Designing a nanobody against the FAD assembly factor SdhE

A tryptophan, the largest of the amino acids, sits on a helix of SdhE beside a phenylalanine, a leucine and several charged side chains. This protein, an FAD assembly factor from Pseudomonadota, is the target, and the binder is a nanobody of 114 residues. All structures and all shifts in binding described here come from computation, with nothing measured.

Target sequence: MANFDESLEIARKRLLFRSWHRGTREMDLLLGRFAERNLQTFSRRQVELYEAMLEHSDSDLYDWMGGREEPPTVLDHDVMKLLINFKFIA

Starting nanobody: QVQLQESGGGLVQAGGSLRLSCAASGSISDIILMGWYRQAPGKQREFVAISGFISTRYAGSVKGRFTISRDNAKNTVYLQMNSLEPEDTAVYYCNVFTEDGDYWGQGTQVTVSA

This is the structural model for those sequences.
Amino acid sequence: MANFDESLEIARKRLLFRSWHRGTREMDLLLGRFAERNLQTFSRRQVELYEAMLEHSDSDLYDWMGGREEPPTVLDHDVMKLLINFKFIA
Amino acid sequence: QVQLQESGGGLVQAGGSLRLSCAASGSISDIILMGWYRQAPGKQREFVAISGFISTRYAGSVKGRFTISRDNAKNTVYLQMNSLEPEDTAVYYCNVFTEDGDYWGQGTQVTVSA
Repeated sequence: MANFDESLEIARKRLLFRSWHRGTREMDLLLGRFAERNLQTFSRRQVELYEAMLEHSDSDLYDWMGGREEPPTVLDHDVMKLLINFKFIA
Repeated sequence: QVQLQESGGGLVQAGGSLRLSCAASGSISDIILMGWYRQAPGKQREFVAISGFISTRYAGSVKGRFTISRDNAKNTVYLQMNSLEPEDTAVYYCNVFTEDGDYWGQGTQVTVSA
């Protein structure tokens, strides 16, 4: 049945915290809301992809989410597509 | 430090309802998540429900039967459990994840008889 994976839950909480604490209100709301809506349903692979995405600068993430820049091809995976297509409501 | 006080557990017949409460007190920083987990005898702890700033999530096995809610003024989270089944028998743990730490209650027993 649905077993508790303690290490995955800890990672989700860590990434949720990091998503809400980017350092500007705009990025906190953008990434924090995305993470809260999606992280609980992410597989371990998707959690790892999201963690790697958070290593990029907020400027890059903001440009990709807003459609001002295309993400590099190596980052064009399902989690990036979810981020770009996220319906943000301020 | 945050202290958690769970209540509302007990014995109920299948098909019945219970409402769990968990009140957080002490030096409470901003709360990021409040939630419920459970552990049946001989099994690992499992996720039941969480409530964040903008959303709630449920384990598939309880969706439609359980409802999580919060009273932010009282720093209290509730779990309304309807249509209870014997498989819901477990110790239910409150979890409060804050800016400063991750806190767990001592648990409250829920027993659902056939």

Numbering runs sequentially along each chain and follows no antibody scheme. In the starting model, the binder's CDR1 loop lies against target Leu16 and Phe17. CDR2 meets target Trp20 and the helix carrying Glu36, while CDR3 reaches target Lys13, Phe17 and His21. Framework residues add contacts with target Phe4 and Gln40. Each step mutates the current lead and is compared with it.

The first step is Asp30→Gln in CDR1, and computed binding goes up. Neither side chain holds a steady contact with the target, and binder Glu99 stops resting against target His21, though it keeps its hydrogen bond there. The mutation removes a negative charge, but the contacts do not explain the gain. This variant becomes the current lead.

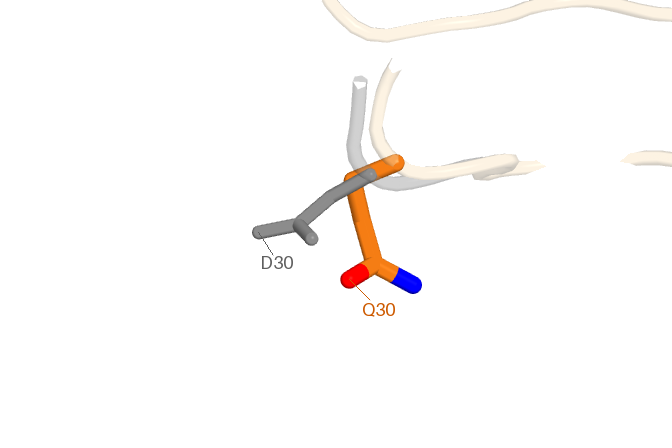
Asp30→Gln, with the old side chain in gray and the new one in orange; target residues, blue in these close-ups, are too distant to appear here. In every panel, a dashed line is a polar contact in that particular model; the text follows the consensus of the predictions, so the two can differ.

With Ile32→Pro, also in CDR1, the modelled interaction gets much weaker. Binder Ile32 lies against target Leu16 and Phe17, a natural match of nonpolar surfaces, whereas the proline variant cannot be placed reliably on the target. Proline restricts the backbone and has no amide hydrogen, which this loop, as it stands, may not accommodate. The lead keeps Ile32.

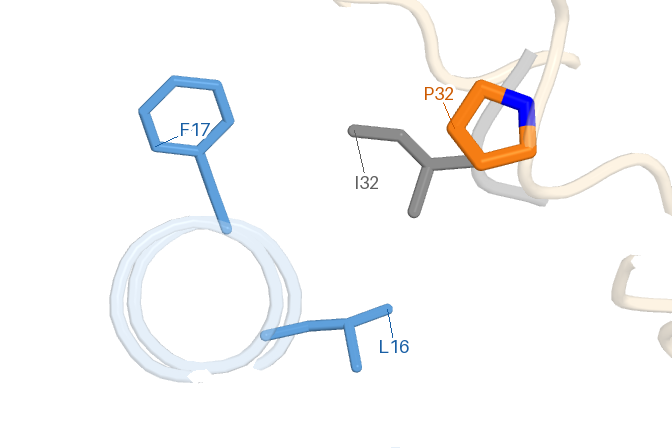
Ile32→Pro overlaid on the earlier pose, with target Leu16 and Phe17.

Next comes Glu99→Tyr in CDR3, and computed binding falls steeply. The binder's glutamate forms a hydrogen bond with target His21, and with tyrosine there is no dependable binding mode. Trading a flexible acid for a bulky neutral ring may forfeit a useful polar interaction. Glu99 stays.

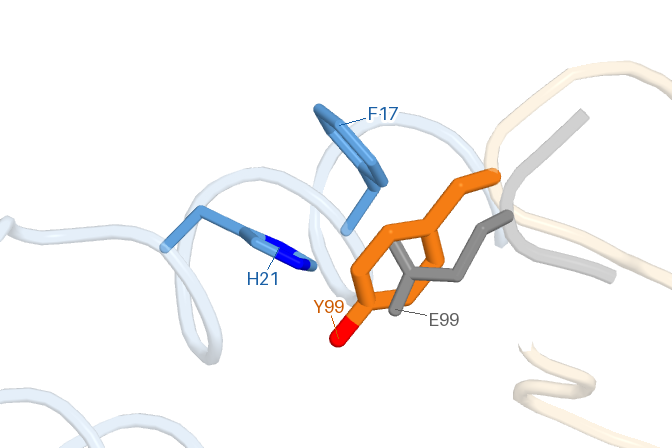
Glu99→Tyr, with target Phe17 and His21.

Ser29→Leu/Ile32→Pro/Thr98→Gly changes CDR1 and CDR3 together, and the modelled interaction becomes much stronger. Binder Ser29 has no lasting contact, but Leu29 lies against target Phe17 and His21. Pro32 keeps the isoleucine's contacts with target Leu16 and Phe17 and extends them to Trp20 and His21. Gly98 grazes target Phe17, where the threonine had no steady partner.

The nanobody also shifts on the target. The backbone of binder Gln30 gains a hydrogen bond to target His21, binder Leu33 reaches target Lys13, and binder Ser55 settles against target Glu36. In the framework, Tyr37 loses its contacts with target Glu9, and Arg45 loses its backbone hydrogen bond with target Phe4. Fuller coverage of the aromatic patch plausibly outweighs these losses, although no single mutation can be credited. The proline that hurts on its own is part of a large predicted gain here, so its effect seems to depend on the residues around it. All three mutations enter the current lead.

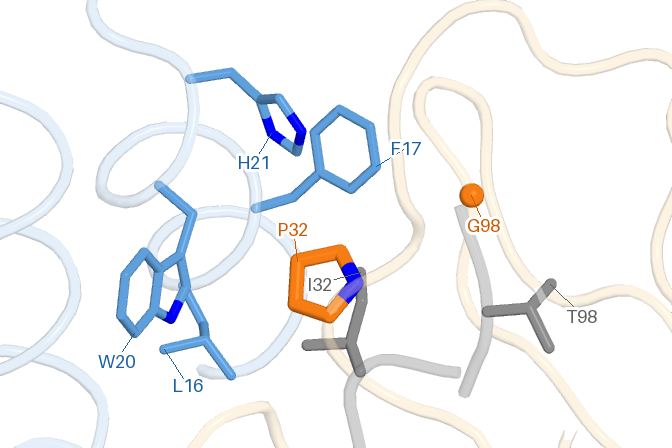
Ile32→Pro and Thr98→Gly, with target Leu16, Phe17, Trp20 and His21.

Leu33→Ile in CDR1 sends computed binding down. Like the leucine, the isoleucine touches target Lys13 and Leu16, and it adds Phe17. Binder Tyr37 also gains a hydrogen bond to target Lys13, and binder Arg57 bonds to and rests against target Gln40. These added contacts do not account for the decline, though branching next to the backbone may suit the position less well. Leu33 is retained.

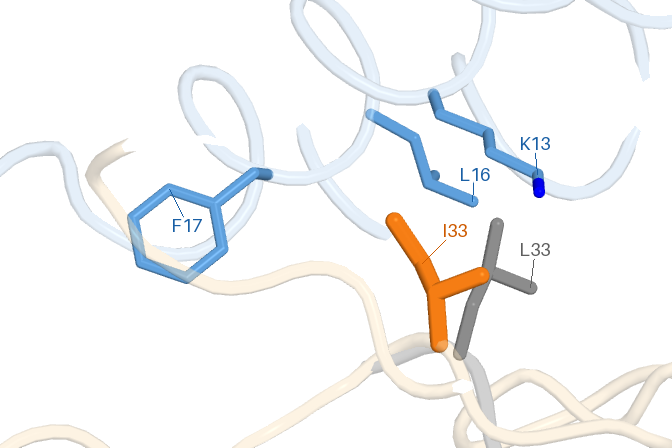
Leu33→Ile, with target Lys13, Leu16 and Phe17.

Glu99→Tyr is now applied to the shifted lead, and the modelled interaction gets far weaker. In this pose the binder's glutamate rests against target Phe17 with no steady hydrogen bond to His21, while the tyrosine variant finds no credible placement. The loss of that bond therefore cannot be the whole explanation. The acid may suit a neighbourhood that includes target Lys13, Arg14 and Arg18, and it remains in the lead.

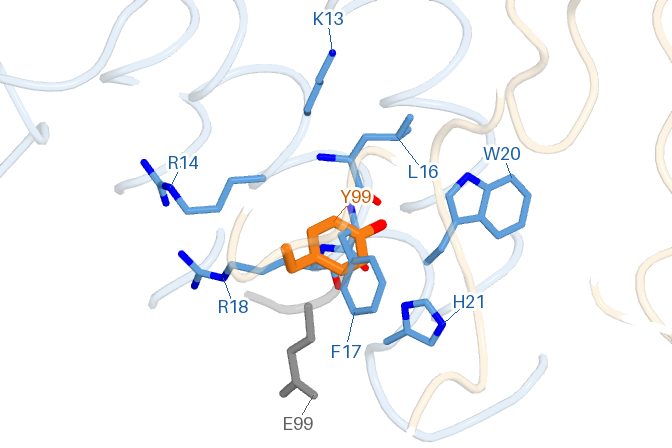
Glu99→Tyr overlaid on the earlier pose, with target residues including Lys13, Arg14, Phe17, Arg18 and His21.

For Leu33→Thr/Phe53→Arg/Arg57→Lys, computed binding drops sharply. In the lead, binder Leu33 meets target Lys13 and Leu16, and binder Phe53 in CDR2 lies against target Trp20 while its backbone bonds to Glu36. Binder Arg57 only brushes target Gln40. The variant has no trustworthy pose. Making two nonpolar contact residues polar is a likely cause, but the effects cannot be separated, and all three mutations are dropped.

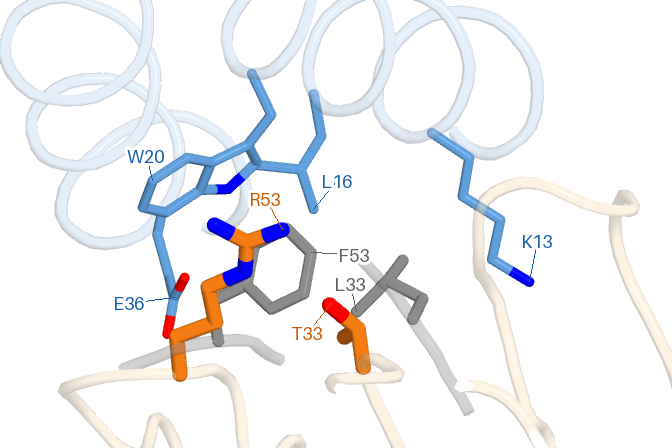
Phe53→Arg and Leu33→Thr, with target Lys13, Leu16, Trp20 and Glu36.

The step Pro32→Ile/Phe97→Thr/Glu99→Thr leaves the modelled interaction much weaker. It removes the binder's proline from the aromatic patch, its glutamate from target Phe17, and the CDR3 phenylalanine that spans target Ile10, Lys13 and Arg14. No convincing complex emerges. A threonine is probably too small to cover the carbon chains of lysine and arginine as a ring does, but any of the mutations could contribute. The lead is unchanged.

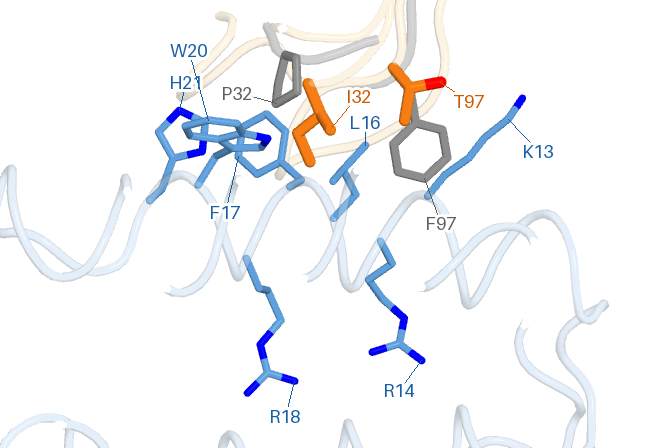
Pro32→Ile and Phe97→Thr overlaid on the earlier pose, with target residues including Lys13, Arg14, Leu16, Phe17 and Trp20.

Under Gly52→Arg/Gly98→Tyr/Glu99→Leu, computed binding goes down a long way. Binder Gly52 in CDR2 lightly touches target Glu36, and binder Gly98 and Glu99 adjoin target Phe17. The variant's position on the target is too uncertain to read contacts from. Large side chains in place of glycines could crowd the interface or strain the loops, and the acid at binder position 99 is lost as well. None of these is kept.

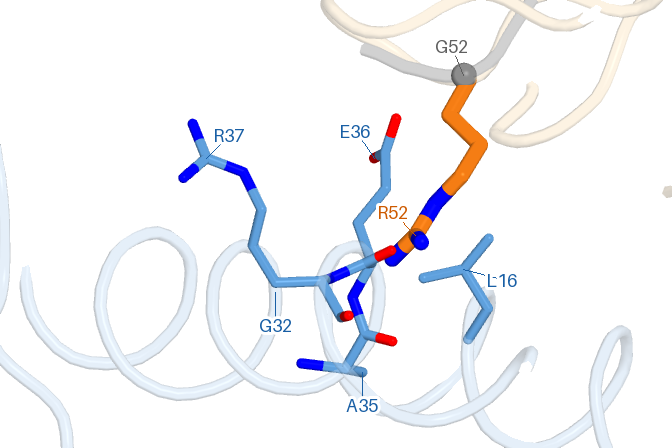
Gly52→Arg overlaid on the earlier pose, with target Leu16, Gly32, Ala35, Glu36 and Arg37.

Phe53→His in CDR2 weakens the modelled interaction. The histidine still lies against target Trp20, and the backbone still bonds to target Glu36. Since the partners are the same, the difference presumably lies in the quality of the contact, with a smaller, more polar ring covering the tryptophan less well. The current lead holds on to Phe53.

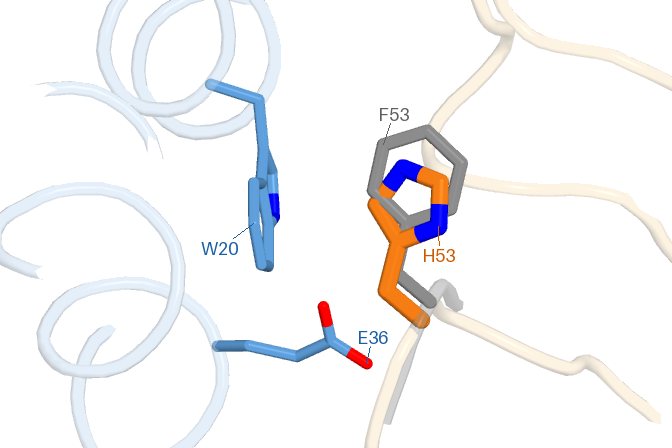
Phe53→His, with target Trp20 and Glu36.

After Ser55→Thr, further along CDR2, computed binding stays about level. Both residues sit against target Glu36 and form hydrogen bonds to it through backbone and side chain. Threonine preserves the hydroxyl that suits a carboxylate, and its extra methyl group appears to make little difference. Ser55 stays in place.

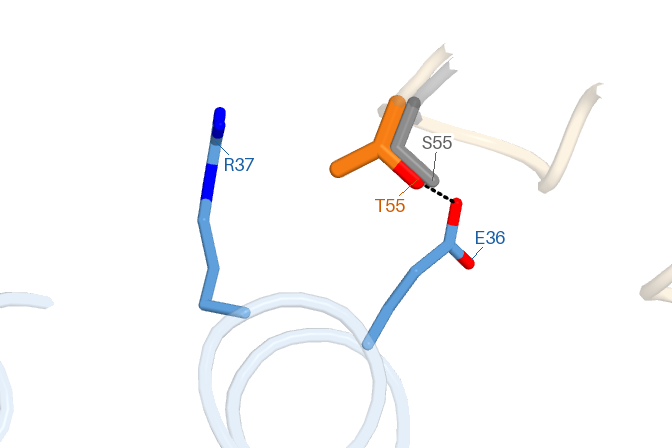
Ser55→Thr, with target Glu36 and Arg37.

Leu29→Ala/Leu33→Asp/Ser55→Asp makes the modelled interaction far weaker, and the nanobody can no longer be positioned with confidence. Alanine lacks the reach of binder Leu29 toward target Phe17 and His21. In the lead's pose, Asp33 would put a charge beside target Leu16, and Asp55 would face the like charge of target Glu36. Each is a plausible liability, though none is tested alone, and the variant is set aside.

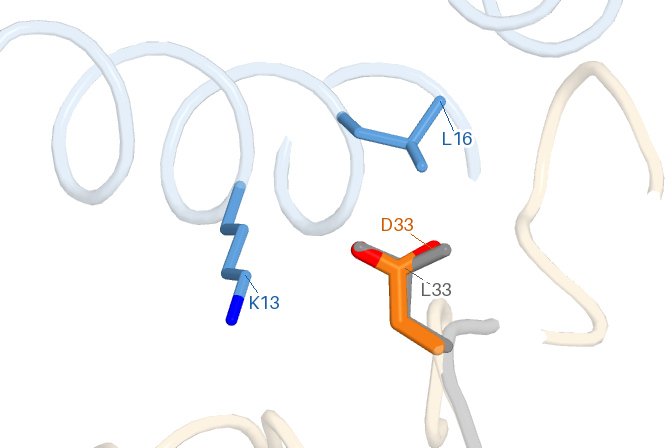
Leu33→Asp overlaid on the earlier pose, with target Lys13 and Leu16.

Glu99→Met in CDR3 brings a large fall in computed binding. Methionine is flexible like glutamate and might seem a good partner for target Phe17, yet no reliable pose results. Together with the tyrosine results, this suggests that the binder's carboxylate matters, perhaps through attraction to the nearby basic residues, even without a steady salt bridge. The lead keeps its glutamate.

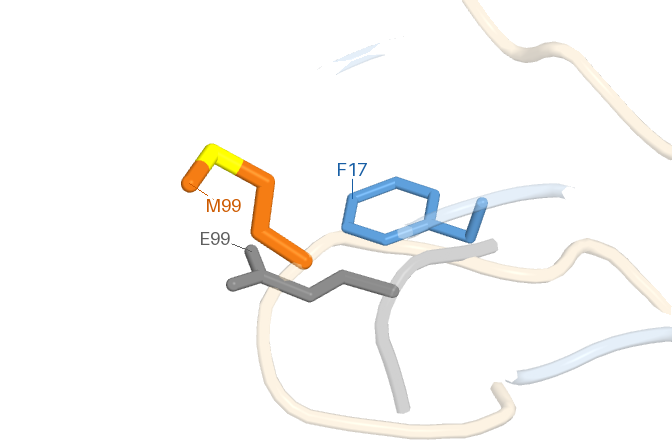
Glu99→Met, with target Phe17.

With Gly101→Arg, also in CDR3, the modelled interaction gets stronger. Neither residue makes a steady contact with the target, so the contacts offer no explanation. An effect on loop shape or overall charge is possible but unproven. Arg101 joins the current lead.

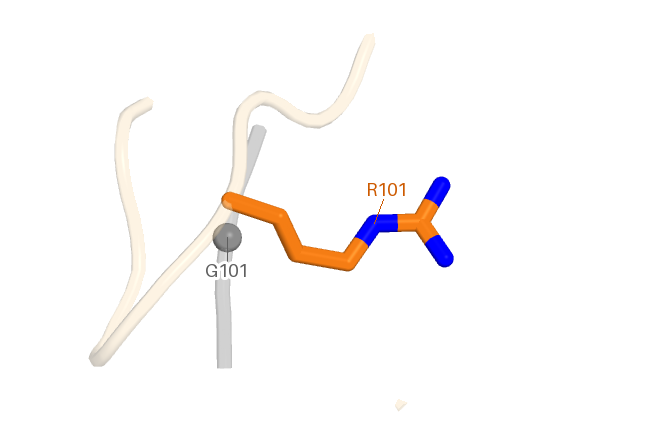
Gly101→Arg, with no target residue near enough to be drawn.

Phe53→Tyr/Phe97→Arg/Asp102→Glu lowers computed binding greatly. In the lead, binder Phe53 meets target Trp20, binder Phe97 covers target Ile10, Lys13 and Arg14, and binder Asp102 forms a salt bridge with target Lys13. The variant yields no dependable complex. Arg97 would bring a positive charge up to an already basic surface, which makes it a reasonable suspect, although the two milder substitutions are not cleared. All three are discarded.

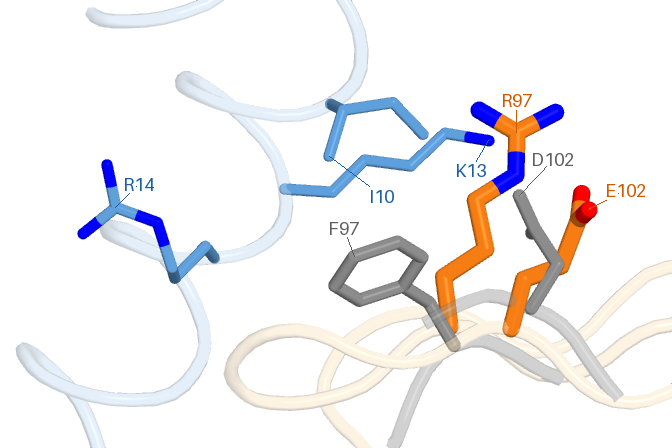
Phe97→Arg and Asp102→Glu overlaid on the earlier pose, with target Ile10, Lys13 and Arg14.

Gly52→Phe in CDR2 makes the modelled interaction much weaker. The binder's glycine just reaches target Glu36, and the phenylalanine variant has no well-supported placement. This agrees with the earlier variant carrying arginine here: the position may lack room for a large side chain, or the loop may need glycine's backbone freedom. Gly52 remains.

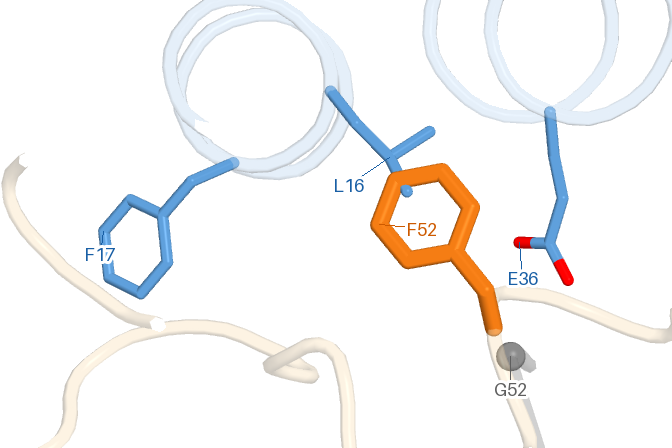
Gly52→Phe overlaid on the earlier pose, with target Leu16, Phe17 and Glu36.

The best design overall carries Ser29→Leu/Asp30→Gln/Ile32→Pro/Thr98→Gly/Gly101→Arg. Its computed binding is far stronger than that of the starting nanobody, and its interface is predicted with confidence.

Final nanobody: QVQLQESGGGLVQAGGSLRLSCAASGSILQIPLMGWYRQAPGKQREFVAISGFISTRYAGSVKGRFTISRDNAKNTVYLQMNSLEPEDTAVYYCNVFGEDRDYWGQGTQVTVSA

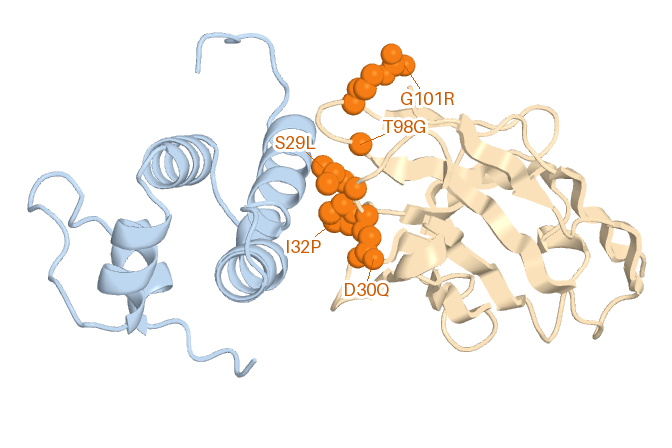
The whole final complex, with the target in pale blue, the binder in pale orange and the side chains that differ from the start as orange spheres.

The predictions favor a binder that covers target Leu16, Phe17, Trp20 and His21 with nonpolar side chains. Binder Leu29, Pro32 and Leu33 do this from CDR1, with the proline favored only in the company of Leu29 and Gly98, and the backbone of Gln30 bonds to target His21. In CDR2, Phe53 and Ile54 lie against target Trp20, with phenylalanine preferred over histidine at position 53. The backbone of binder residues 53 to 55 bonds to target Glu36, helped by a small hydroxyl side chain, serine or threonine, at position 55. In CDR3, the favored design offers the ring of Phe97 to target Ile10, Lys13 and Arg14, the acid of Asp102 to target Lys13, and a glutamate at position 99. Gln30 and Arg101 each raise computed binding for reasons the contacts leave open.

The predictions argue against bulk at binder position 52, neutral replacements for Glu99, and isoleucine in place of Leu33. On the weaker evidence of combined mutations, they also disfavor polar or charged side chains at binder positions 33 and 97, and an acid facing target Glu36.